# Antibody Fv mutations against a helix-hairpin-helix domain-containing protein

The target is a helix-hairpin-helix domain-containing protein from Bacteria candidate phyla.

Target sequence: MAHPEPAEVPMAERVPVNTADFRKLLELPGVGLEQAERIVQFRRVHGPIVNDSELSRVLGWRALDESLWGRVDYRSV

Starting Fv, with heavy (HC) and light (LC) chains each numbered sequentially: VH: EVQLVESGGGLVQPGGSLRLSCAASGFDIFWYDMHWVRQAPGQGLEWVAYINSFFDSTSYADSVKGRFTISADTSKNTAYLQMNSLRAEDTAVYYCARPRPPDPGKRHYGPLEYWGQGTLVTVSS VL: DIQMTQSPSSLSASVGDRVTITCRASQSIGNNLAWYQQKPGKAPKLLIYSASSLQSGVPSRFSGSRSGTDFTLTISSLQPEDFATYYCQQFNSSTLRSTFGQGTKVEIK

Co-folded model of the target and the binder:
């Protein structure tokens, strides 16, 4: 069975998880205070998050929630 | 201010067990890698073990694998090294250490910025 | 495991000398190398990280460089407080394992 393709969101509309501030991270579906803090602390202590797999691990999820597919990017600037 | 304080060292017979503690302050050990490094009298540094509590990951030097267990209690902000089946060659000063955060936009592991004072373990009959 | 071959094991030098210490990795480690200074009875102190980046608070007479798997710590003009033992360290991010070189003792000539 083929994997589903995530919905395409233009790069300008995606949330850059490595540079977005706390308030902006909270706008993401399923990202509350705990999840936003995990993102901010991980990128501070370990450096930029590199892909969806690592983001799901950072959030404590088995896989990245479908509501976030195509909604984030991993640019550092 | 970041501080690491080791405790639990002492004299123990071969085959015995000992648990070392590394009490951390000034940061939350949940977010940081923690390391144990040892130094036998008059010898060089030997890396022993690593824990990342955030991902629940551990690793060990071959010389201690199967005998030593690194762990952390994040509610006490303390890392531990459980040492079993101790041998004379385990005699050393044991340090805990924490890496520095990476430079902005960079990733790197292992540059150990903070070290405790060390605790002496002597394994002797 | 990645072996770190450090040389020399010891050296004698005078204040003002240029001192060079080397580590060779048994395989490619990129820039994942740190240098430490240790004085008797003290914990090691980080000098250089990422092969060539100077740790905050470390004097600029210390520098690090890399050529392939060969890494060099240089002290441009040795000071009395620099008589110590120096170690290199690599961390393998794939295996989550680390090794130190055997150390270089820098003594007063």
């Amino acid at each position: 069975m083929a994997h589903p393709e995530p919905a395409e969101v233009p790069m300008a509309e995606r949330v850059p998880v490595n540079t977005a501030d706390f308030r902006k991270l909270l706008e993401l579906p399923g990202v509350g205070l705990e999840q936003a803090e995990r993102i901010v602390q991980f990128r501070r202590v370990h450096g930029p998050i590199v892909n969806d797999s690592e983001l799901s691990r950072v959030l404590g999820w088995r896989a990245l929630d479908e509501s976030l597919w195509g909604r984030v990017d991993y640019r550092s600037v | 201010e970041v501080q690491l304080v080791e405790s639990g060292g002492g004299l123990v017979q071969p085959g015995g067990s000992l648990r070392l503690s590394c009490a951390a302050s000034g940061f939350d050990i949940f977010w940081y890698d923690m390391h144990w490094v040892r130094q036998a009298p008059g010898q060089g540094l030997e890396w022993v073990a690593y824990i990342n509590s955030f991902f629940d990951s551990t690793s060990y030097a071959d010389s201690v694998k199967g005998r030593f267990t690194i762990s952390a209690d994040t509610s006490k902000n303390t890392a531990y090294l459980q040492m079993n089946s101790l041998r004379a060659e385990d005699t050393a000063v044991y340090y805990c250490a924490r890496p520095r955060p990476p430079d902005p936009g960079k990733r790197h592991y292992g540059p150990l910025e903070y070290w405790g004072q060390g605790t002496l373990v002597t394994v002797s009959s | 495991d990645i072996q770190m071959t450090q040389s020399p094991s010891s050296l004698s030098a005078s204040v003002g000398d240029r001192v060079t210490i080397t580590c060779r990795a048994s395989q490619s480690i990129g820039n994942n190398l740190a240098w430490y200074q240790q004085k008797p009875g003290k914990a090691p102190k980080l000098l250089i990280y990422s092969a060539s980046s100077l740790q905050s608070g470390v004097p600029s007479r210390f520098s690090g460089s890399r050529s392939g798997t060969d890494f060099t710590l240089t002290i441009s003009s040795l000071q009395p407080e620099d008589f110590a033992t120096y170690y290199c360290q690599q961390f393998n991010s794939s295996t989550l394992r680390s090794t130190f070189g055997q150390g270089t003792k820098v003594e007063i000539k």

All structures and binding effects described here are predicted by computation, not measured in a laboratory.

## CDR-H1 and CDR-H2 against the target helices

Swapped into the starting design, HC F55W/G105W severely impairs predicted binding. HC Phe55, in CDR-H2, rests against target Phe42, Arg57 and Val58, while HC Gly105, in CDR-H3, grazes target Pro48. The variant cannot be placed reliably; either tryptophan may be too bulky.

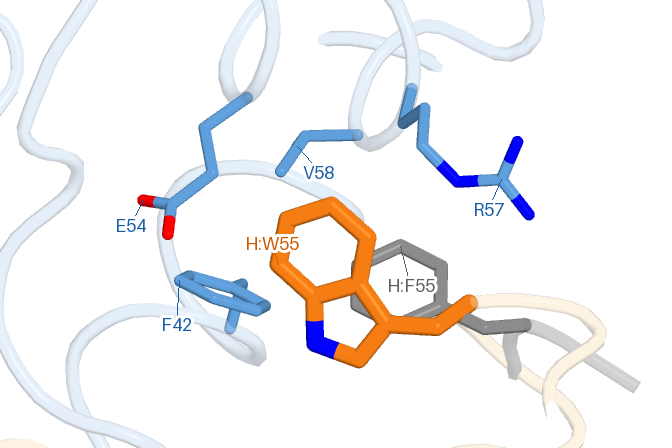
HC F55W beside target Phe42, Glu54, Arg57 and Val58, with the old side chain gray, the new one orange and target residues blue. Only one of the repeated predictions is pictured each time, with dashes for its possible hydrogen bonds; only those that persist from model to model count as bonds in the text.

The HC Y32G mutation seems to hurt modelled binding. HC Tyr32, in CDR-H1, hydrogen-bonds to target Arg44 and lies against target Val45. Glycine has no side chain for either role, which probably explains the loss of a well-defined complex.

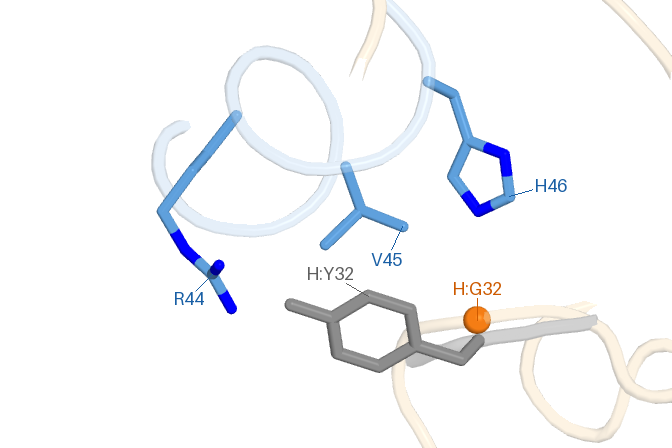
HC Y32G with target Arg44, Val45 and His46.

According to the prediction, HC Y32E/G105A/Y109D makes the binder much worse at holding the target. Glutamate could in principle pair with target Arg44, but lacks the ring that covers target Val45. No dependable pose emerges, and the two CDR-H3 mutations may share the blame, although HC Tyr109 has no lasting target contact.

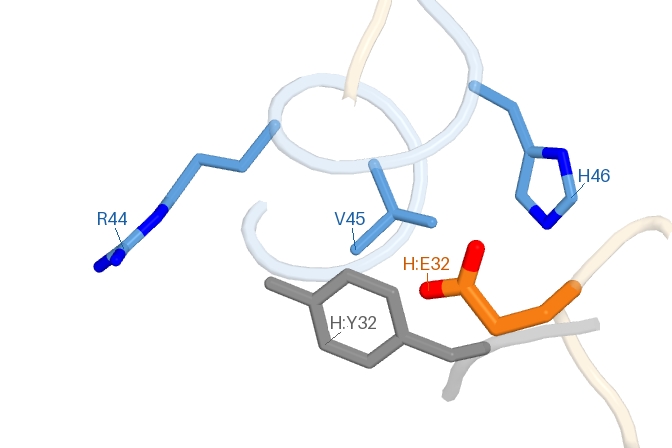
HC Y32E near target Arg44, Val45 and His46.

HC Y32L pushes predicted binding sharply downward, leaving the pose uncertain. Leucine is hydrophobic but neither flat nor able to hydrogen-bond through its side chain. Nonpolar bulk alone therefore appears insufficient beside target Arg44 and Val45.

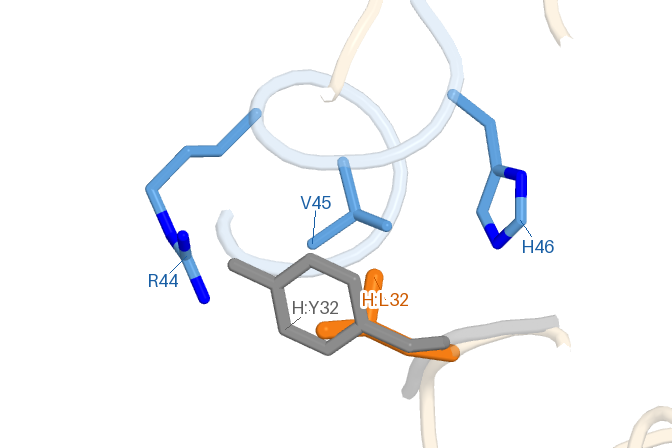
HC Y32L, overlaid on the earlier design's pose, with target Arg44, Val45 and His46.

If the binder undergoes HC Y32H/R107N, its complex is expected to form far less readily. HC Arg107, in CDR-H3, lies along target Gly47, Pro48 and Val50, hydrogen-bonds to the Pro48 backbone and forms a salt bridge with target Glu54. Asparagine lacks that reach and charge, and histidine is shorter than tyrosine. Either could account for the unresolved pose.

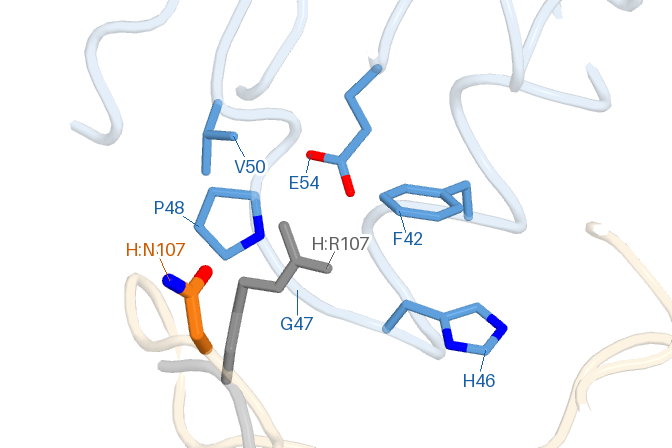
HC R107N with target Phe42, His46, Gly47, Pro48, Val50 and Glu54.

Following HC F54L/K106Q, the modelled complex is more stable, and this variant becomes the current lead. HC Phe54, in CDR-H2, contacts target Arg38, Phe42 and Val58, whereas leucine retains substantial contact only with Arg38. HC Gln106 brushes target Gly47 and Pro48, as the lysine did, and also His46. Meanwhile HC Arg107 gains contact with target Phe42. The smaller leucine may let the loops settle differently, but neither mutation is tested alone.

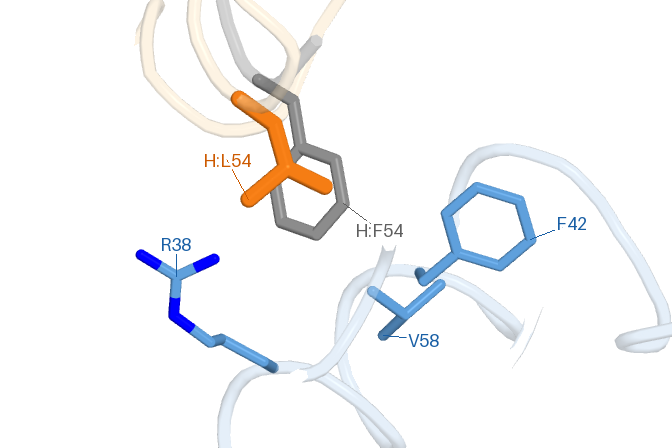
HC F54L with target Arg38, Phe42 and Val58.

## CDR-H3 along target Arg44 to His46

Swapped into the current lead, HC P101D/H108N/P111S boosts predicted binding, and all three mutations are carried forward. HC His108 has no persistent contact, but asparagine hydrogen-bonds to the target Val45 backbone, leans on target His46 and forms a backbone-to-backbone bond with it. HC Pro101 skims target Arg44 and Val45, and its replacement only Arg44; HC position 111 stays unengaged. The new bonds plausibly outweigh the loss of the contact between HC Arg107 and target Phe42, though credit cannot be assigned individually.

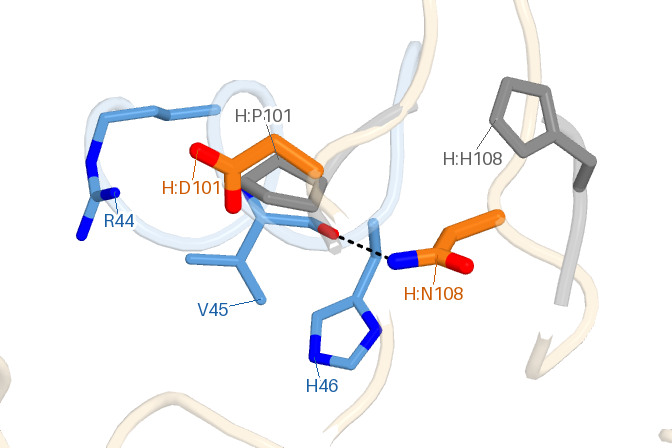
HC H108N and P101D with target Arg44, Val45 and His46.

The HC P102M mutation seems to hurt modelled binding badly, and no reliable pose remains. HC Pro102 sits against target Val45 and His46. Its compact ring also restrains the backbone, so flexible methionine may sacrifice both the fit and the shape of CDR-H3.

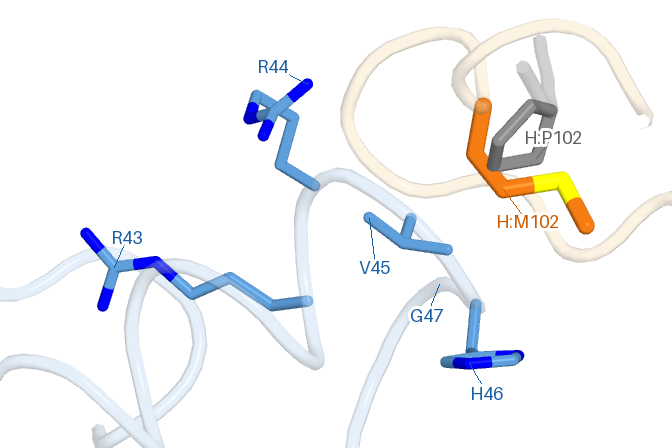
HC P102M beside target Arg43 to Gly47.

## Contacts across the HC loops

According to the prediction, HC N52T/F55Y/Q106S leaves the binder far worse at holding the target. HC Tyr55 maintains none of the phenylalanine's contacts with target Phe42, Arg57 and Val58. HC Thr52 loses a faint contact with target His46, while HC Ser106 keeps the glutamine's light contacts. The clearest loss is thus at HC position 55, where a hydroxyl may be poorly accommodated.

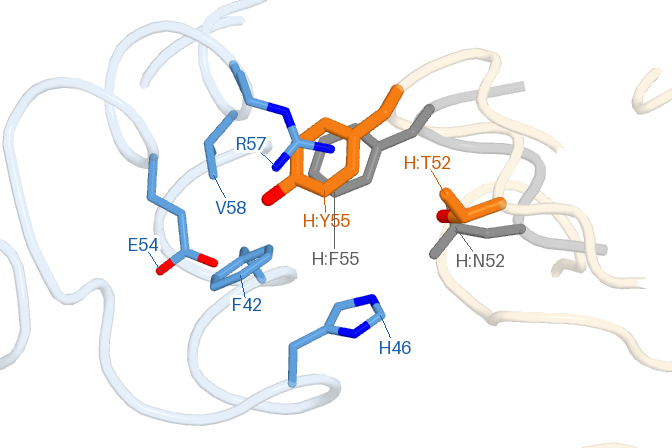
HC F55Y and N52T with target Phe42, His46, Glu54, Arg57 and Val58.

HC Y32R/L54D/R107F drives predicted binding steeply downward, with no trustworthy pose. In the current lead, HC Arg107 bonds to the backbones of target His46 and Pro48 and pairs with target Glu54; phenylalanine can do neither. Arginine at HC position 32 may also repel target Arg44, and aspartate adds charge where HC Leu54 now only skims target Arg38 and Phe42.

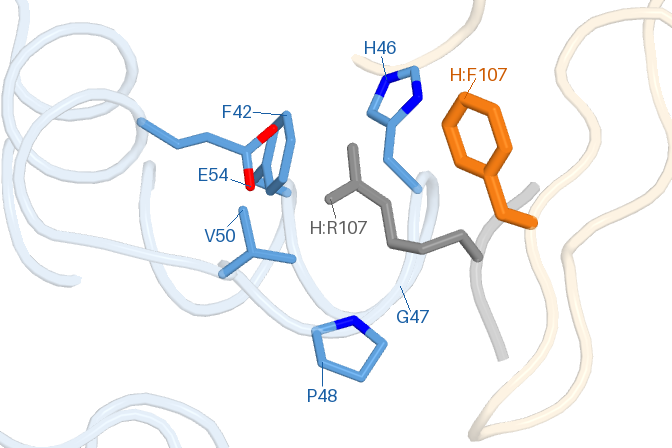
HC R107F, overlaid on the earlier pose, with target Phe42, His46, Gly47, Pro48, Val50 and Glu54.

With HC F30I/D33E/R107I, the complex is expected to form much less readily. In CDR-H1, HC Phe30 and Asp33 only graze target Arg38 and His46, respectively. The variant's placement is uncertain, but isoleucine's inability to reproduce the polar bonds of HC Arg107 is a likely contributor.

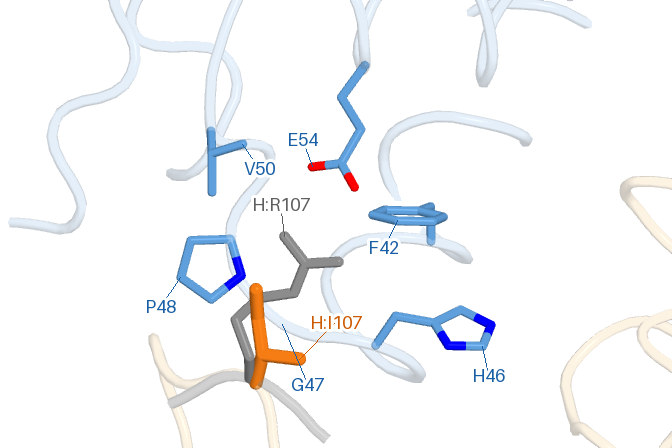
HC R107I, overlaid on the earlier pose, with target Phe42, His46, Gly47, Pro48, Val50 and Glu54.

Following HC P102D/G105S/R107Y, the modelled complex is far less stable and lacks a clear pose. Aspartate puts a charge where proline meets nonpolar target Val45, and tyrosine cannot form a salt bridge with target Glu54. Losing the flexibility of HC Gly105 may compound the damage.

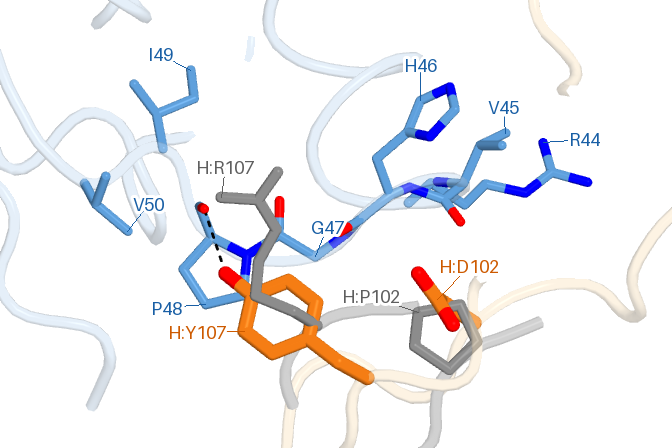
HC R107Y and P102D with target Arg44 to Val50.

Introduced into the current lead, HC F55H/Q106E greatly impairs predicted binding, and the Fv cannot be positioned with confidence. Histidine is aromatic but smaller and more polar than phenylalanine, probably a poor match for target Phe42 and Val58. Glutamate also brings a charge to a position bordering target His46 to Pro48.

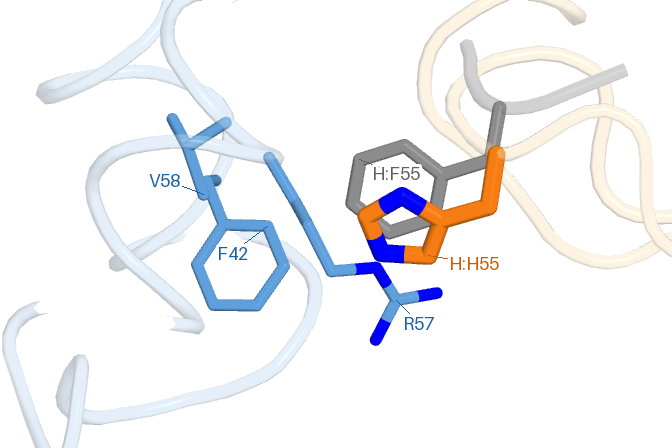
HC F55H with target Phe42, Arg57 and Val58.

The HC Y32F/D33K/P102E combination seems to hurt considerably, and the prediction settles on no pose. Phenylalanine keeps the ring but lacks the hydroxyl available for bonding to target Arg44. Lysine reverses a charge near target His46, and glutamate replaces the proline against target Val45, so the hydroxyl's own importance remains unclear.

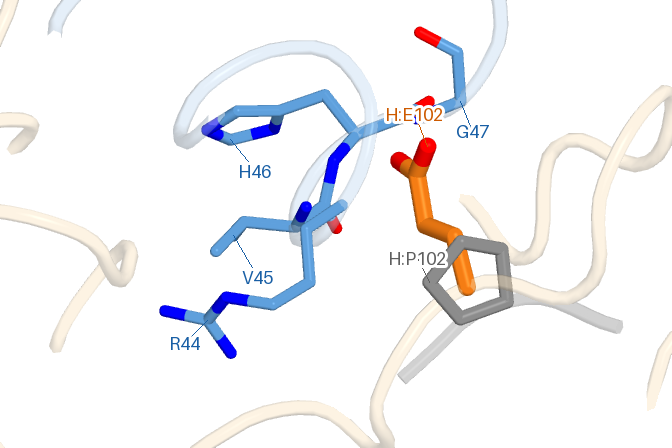
HC P102E, overlaid on the earlier pose, with target Arg44 to Gly47.

According to the prediction, HC D33V/F55Y greatly weakens the binder's hold, leaving its orientation undefined. Tyrosine again accompanies a loss at the patch formed by target Phe42, Arg57 and Val58. Valine, however, also removes a carboxylate near target His46, and HC Asp33 may matter more than its slight contact suggests.

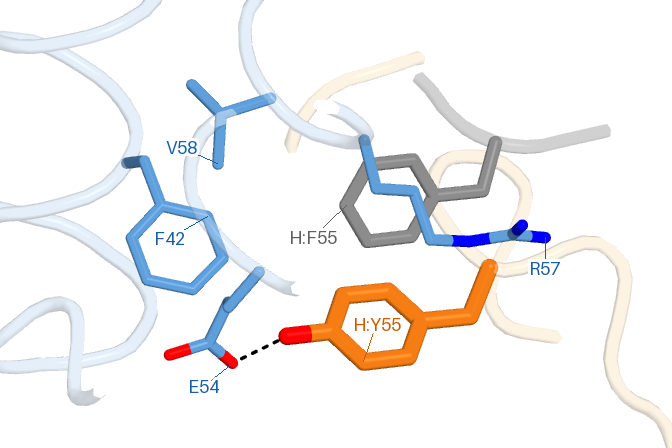
HC F55Y with target Phe42, Glu54, Arg57 and Val58.

## CDR-H3 and its neighbors

HC Y109Q pushes predicted binding upward and joins the current lead. Neither tyrosine nor glutamine holds a steady target contact, but HC Asp101 now forms a salt bridge with target Arg44. The benefit is probably indirect, through an adjustment of CDR-H3 that brings the charges together.

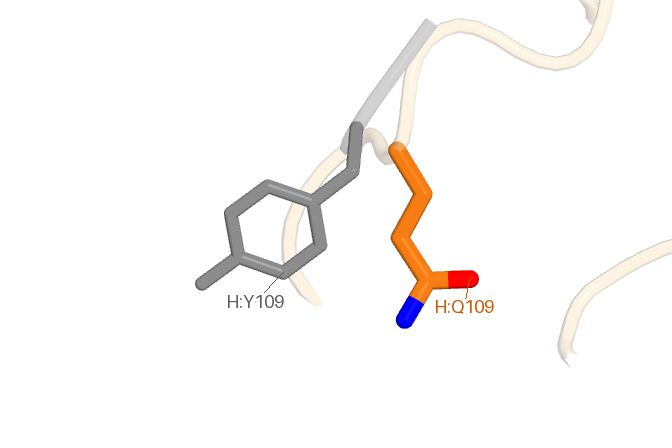
HC Y109Q, with no target residue near enough to be drawn.

If the binder undergoes HC F55E/Q106R/R107P, its complex is predicted to form far less readily, and no credible pose is found. Glutamate removes the ring facing target Phe42 and Val58, while proline cannot supply the bonds from HC Arg107 to target His46, Pro48 and Glu54. An arginine one position earlier apparently does not compensate.

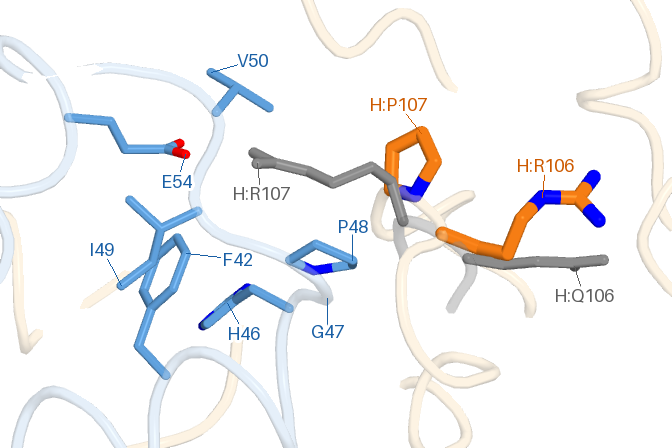
HC R107P and Q106R, overlaid on the earlier pose, with target Phe42, His46 to Val50 and Glu54.

Following HC D33N/D101Y/G105L, the modelled complex is much less stable and its geometry uncertain. Tyrosine cannot preserve the salt bridge from HC Asp101 to target Arg44. Asparagine neutralizes a charge near target His46, and leucine adds bulk beside target Pro48; any of the three could contribute.

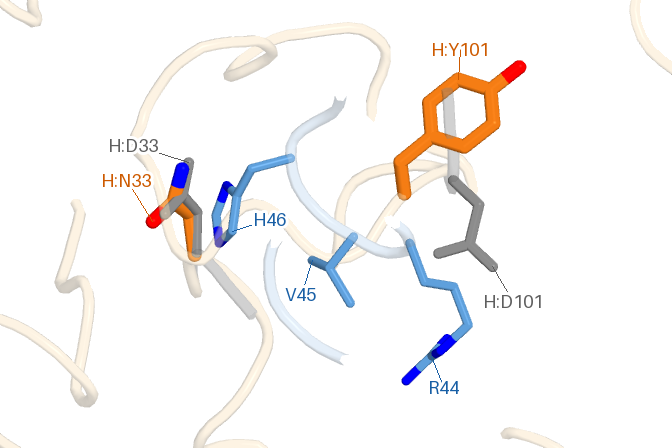
HC D101Y and D33N, overlaid on the earlier pose, with target Arg44, Val45 and His46.

## The interface as a whole

The best design carries HC F54L/P101D/K106Q/H108N/Y109Q/P111S, accumulated over three steps, with the LC unchanged. It is predicted to bind far better than the starting Fv, through a confidently modelled interface.

Final sequence: VH: EVQLVESGGGLVQPGGSLRLSCAASGFDIFWYDMHWVRQAPGQGLEWVAYINSLFDSTSYADSVKGRFTISADTSKNTAYLQMNSLRAEDTAVYYCARPRDPDPGQRNQGSLEYWGQGTLVTVSS VL: DIQMTQSPSSLSASVGDRVTITCRASQSIGNNLAWYQQKPGKAPKLLIYSASSLQSGVPSRFSGSRSGTDFTLTISSLQPEDFATYYCQQFNSSTLRSTFGQGTKVEIK

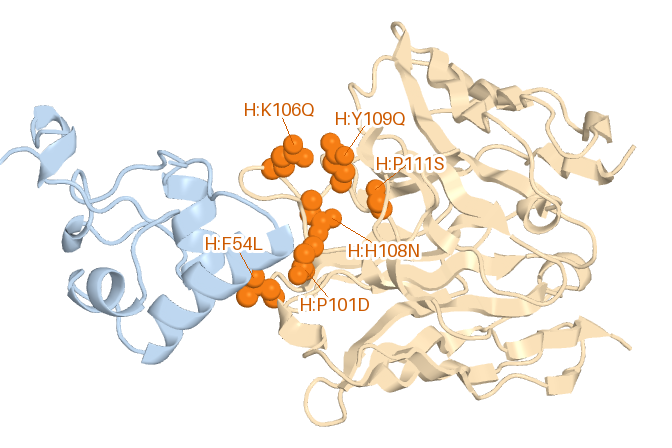
The final complex, with the target pale blue, the binder pale orange and side chains that differ from the start as orange spheres.

The predictions favor aromatic side chains against the target helices. HC Trp31, never mutated, covers target Glu37, Arg38 and Gln41 and makes a backbone hydrogen bond with target His46. Tyrosine at HC position 32 combines a bond to target Arg44 with contact on Val45, and phenylalanine at HC position 55 suits target Phe42, Arg57 and Val58. HC position 54 can take the smaller leucine.

In CDR-H3, they favor proline at position 102 against target Val45, with polar residues around it: aspartate at 101 for target Arg44, arginine at 107 for target Glu54 and the His46 and Pro48 backbones, and asparagine at 108 for target Val45 and His46. Glutamine at HC position 109 appears to assist from outside the contact surface.

The predictions argue against replacing HC Tyr32, Phe55, Pro102 or Arg107, although only Tyr32 and Pro102 are tested by single mutations. Every variant altering HC Asp33 or Gly105 also fares poorly, always alongside other mutations, so both are best retained.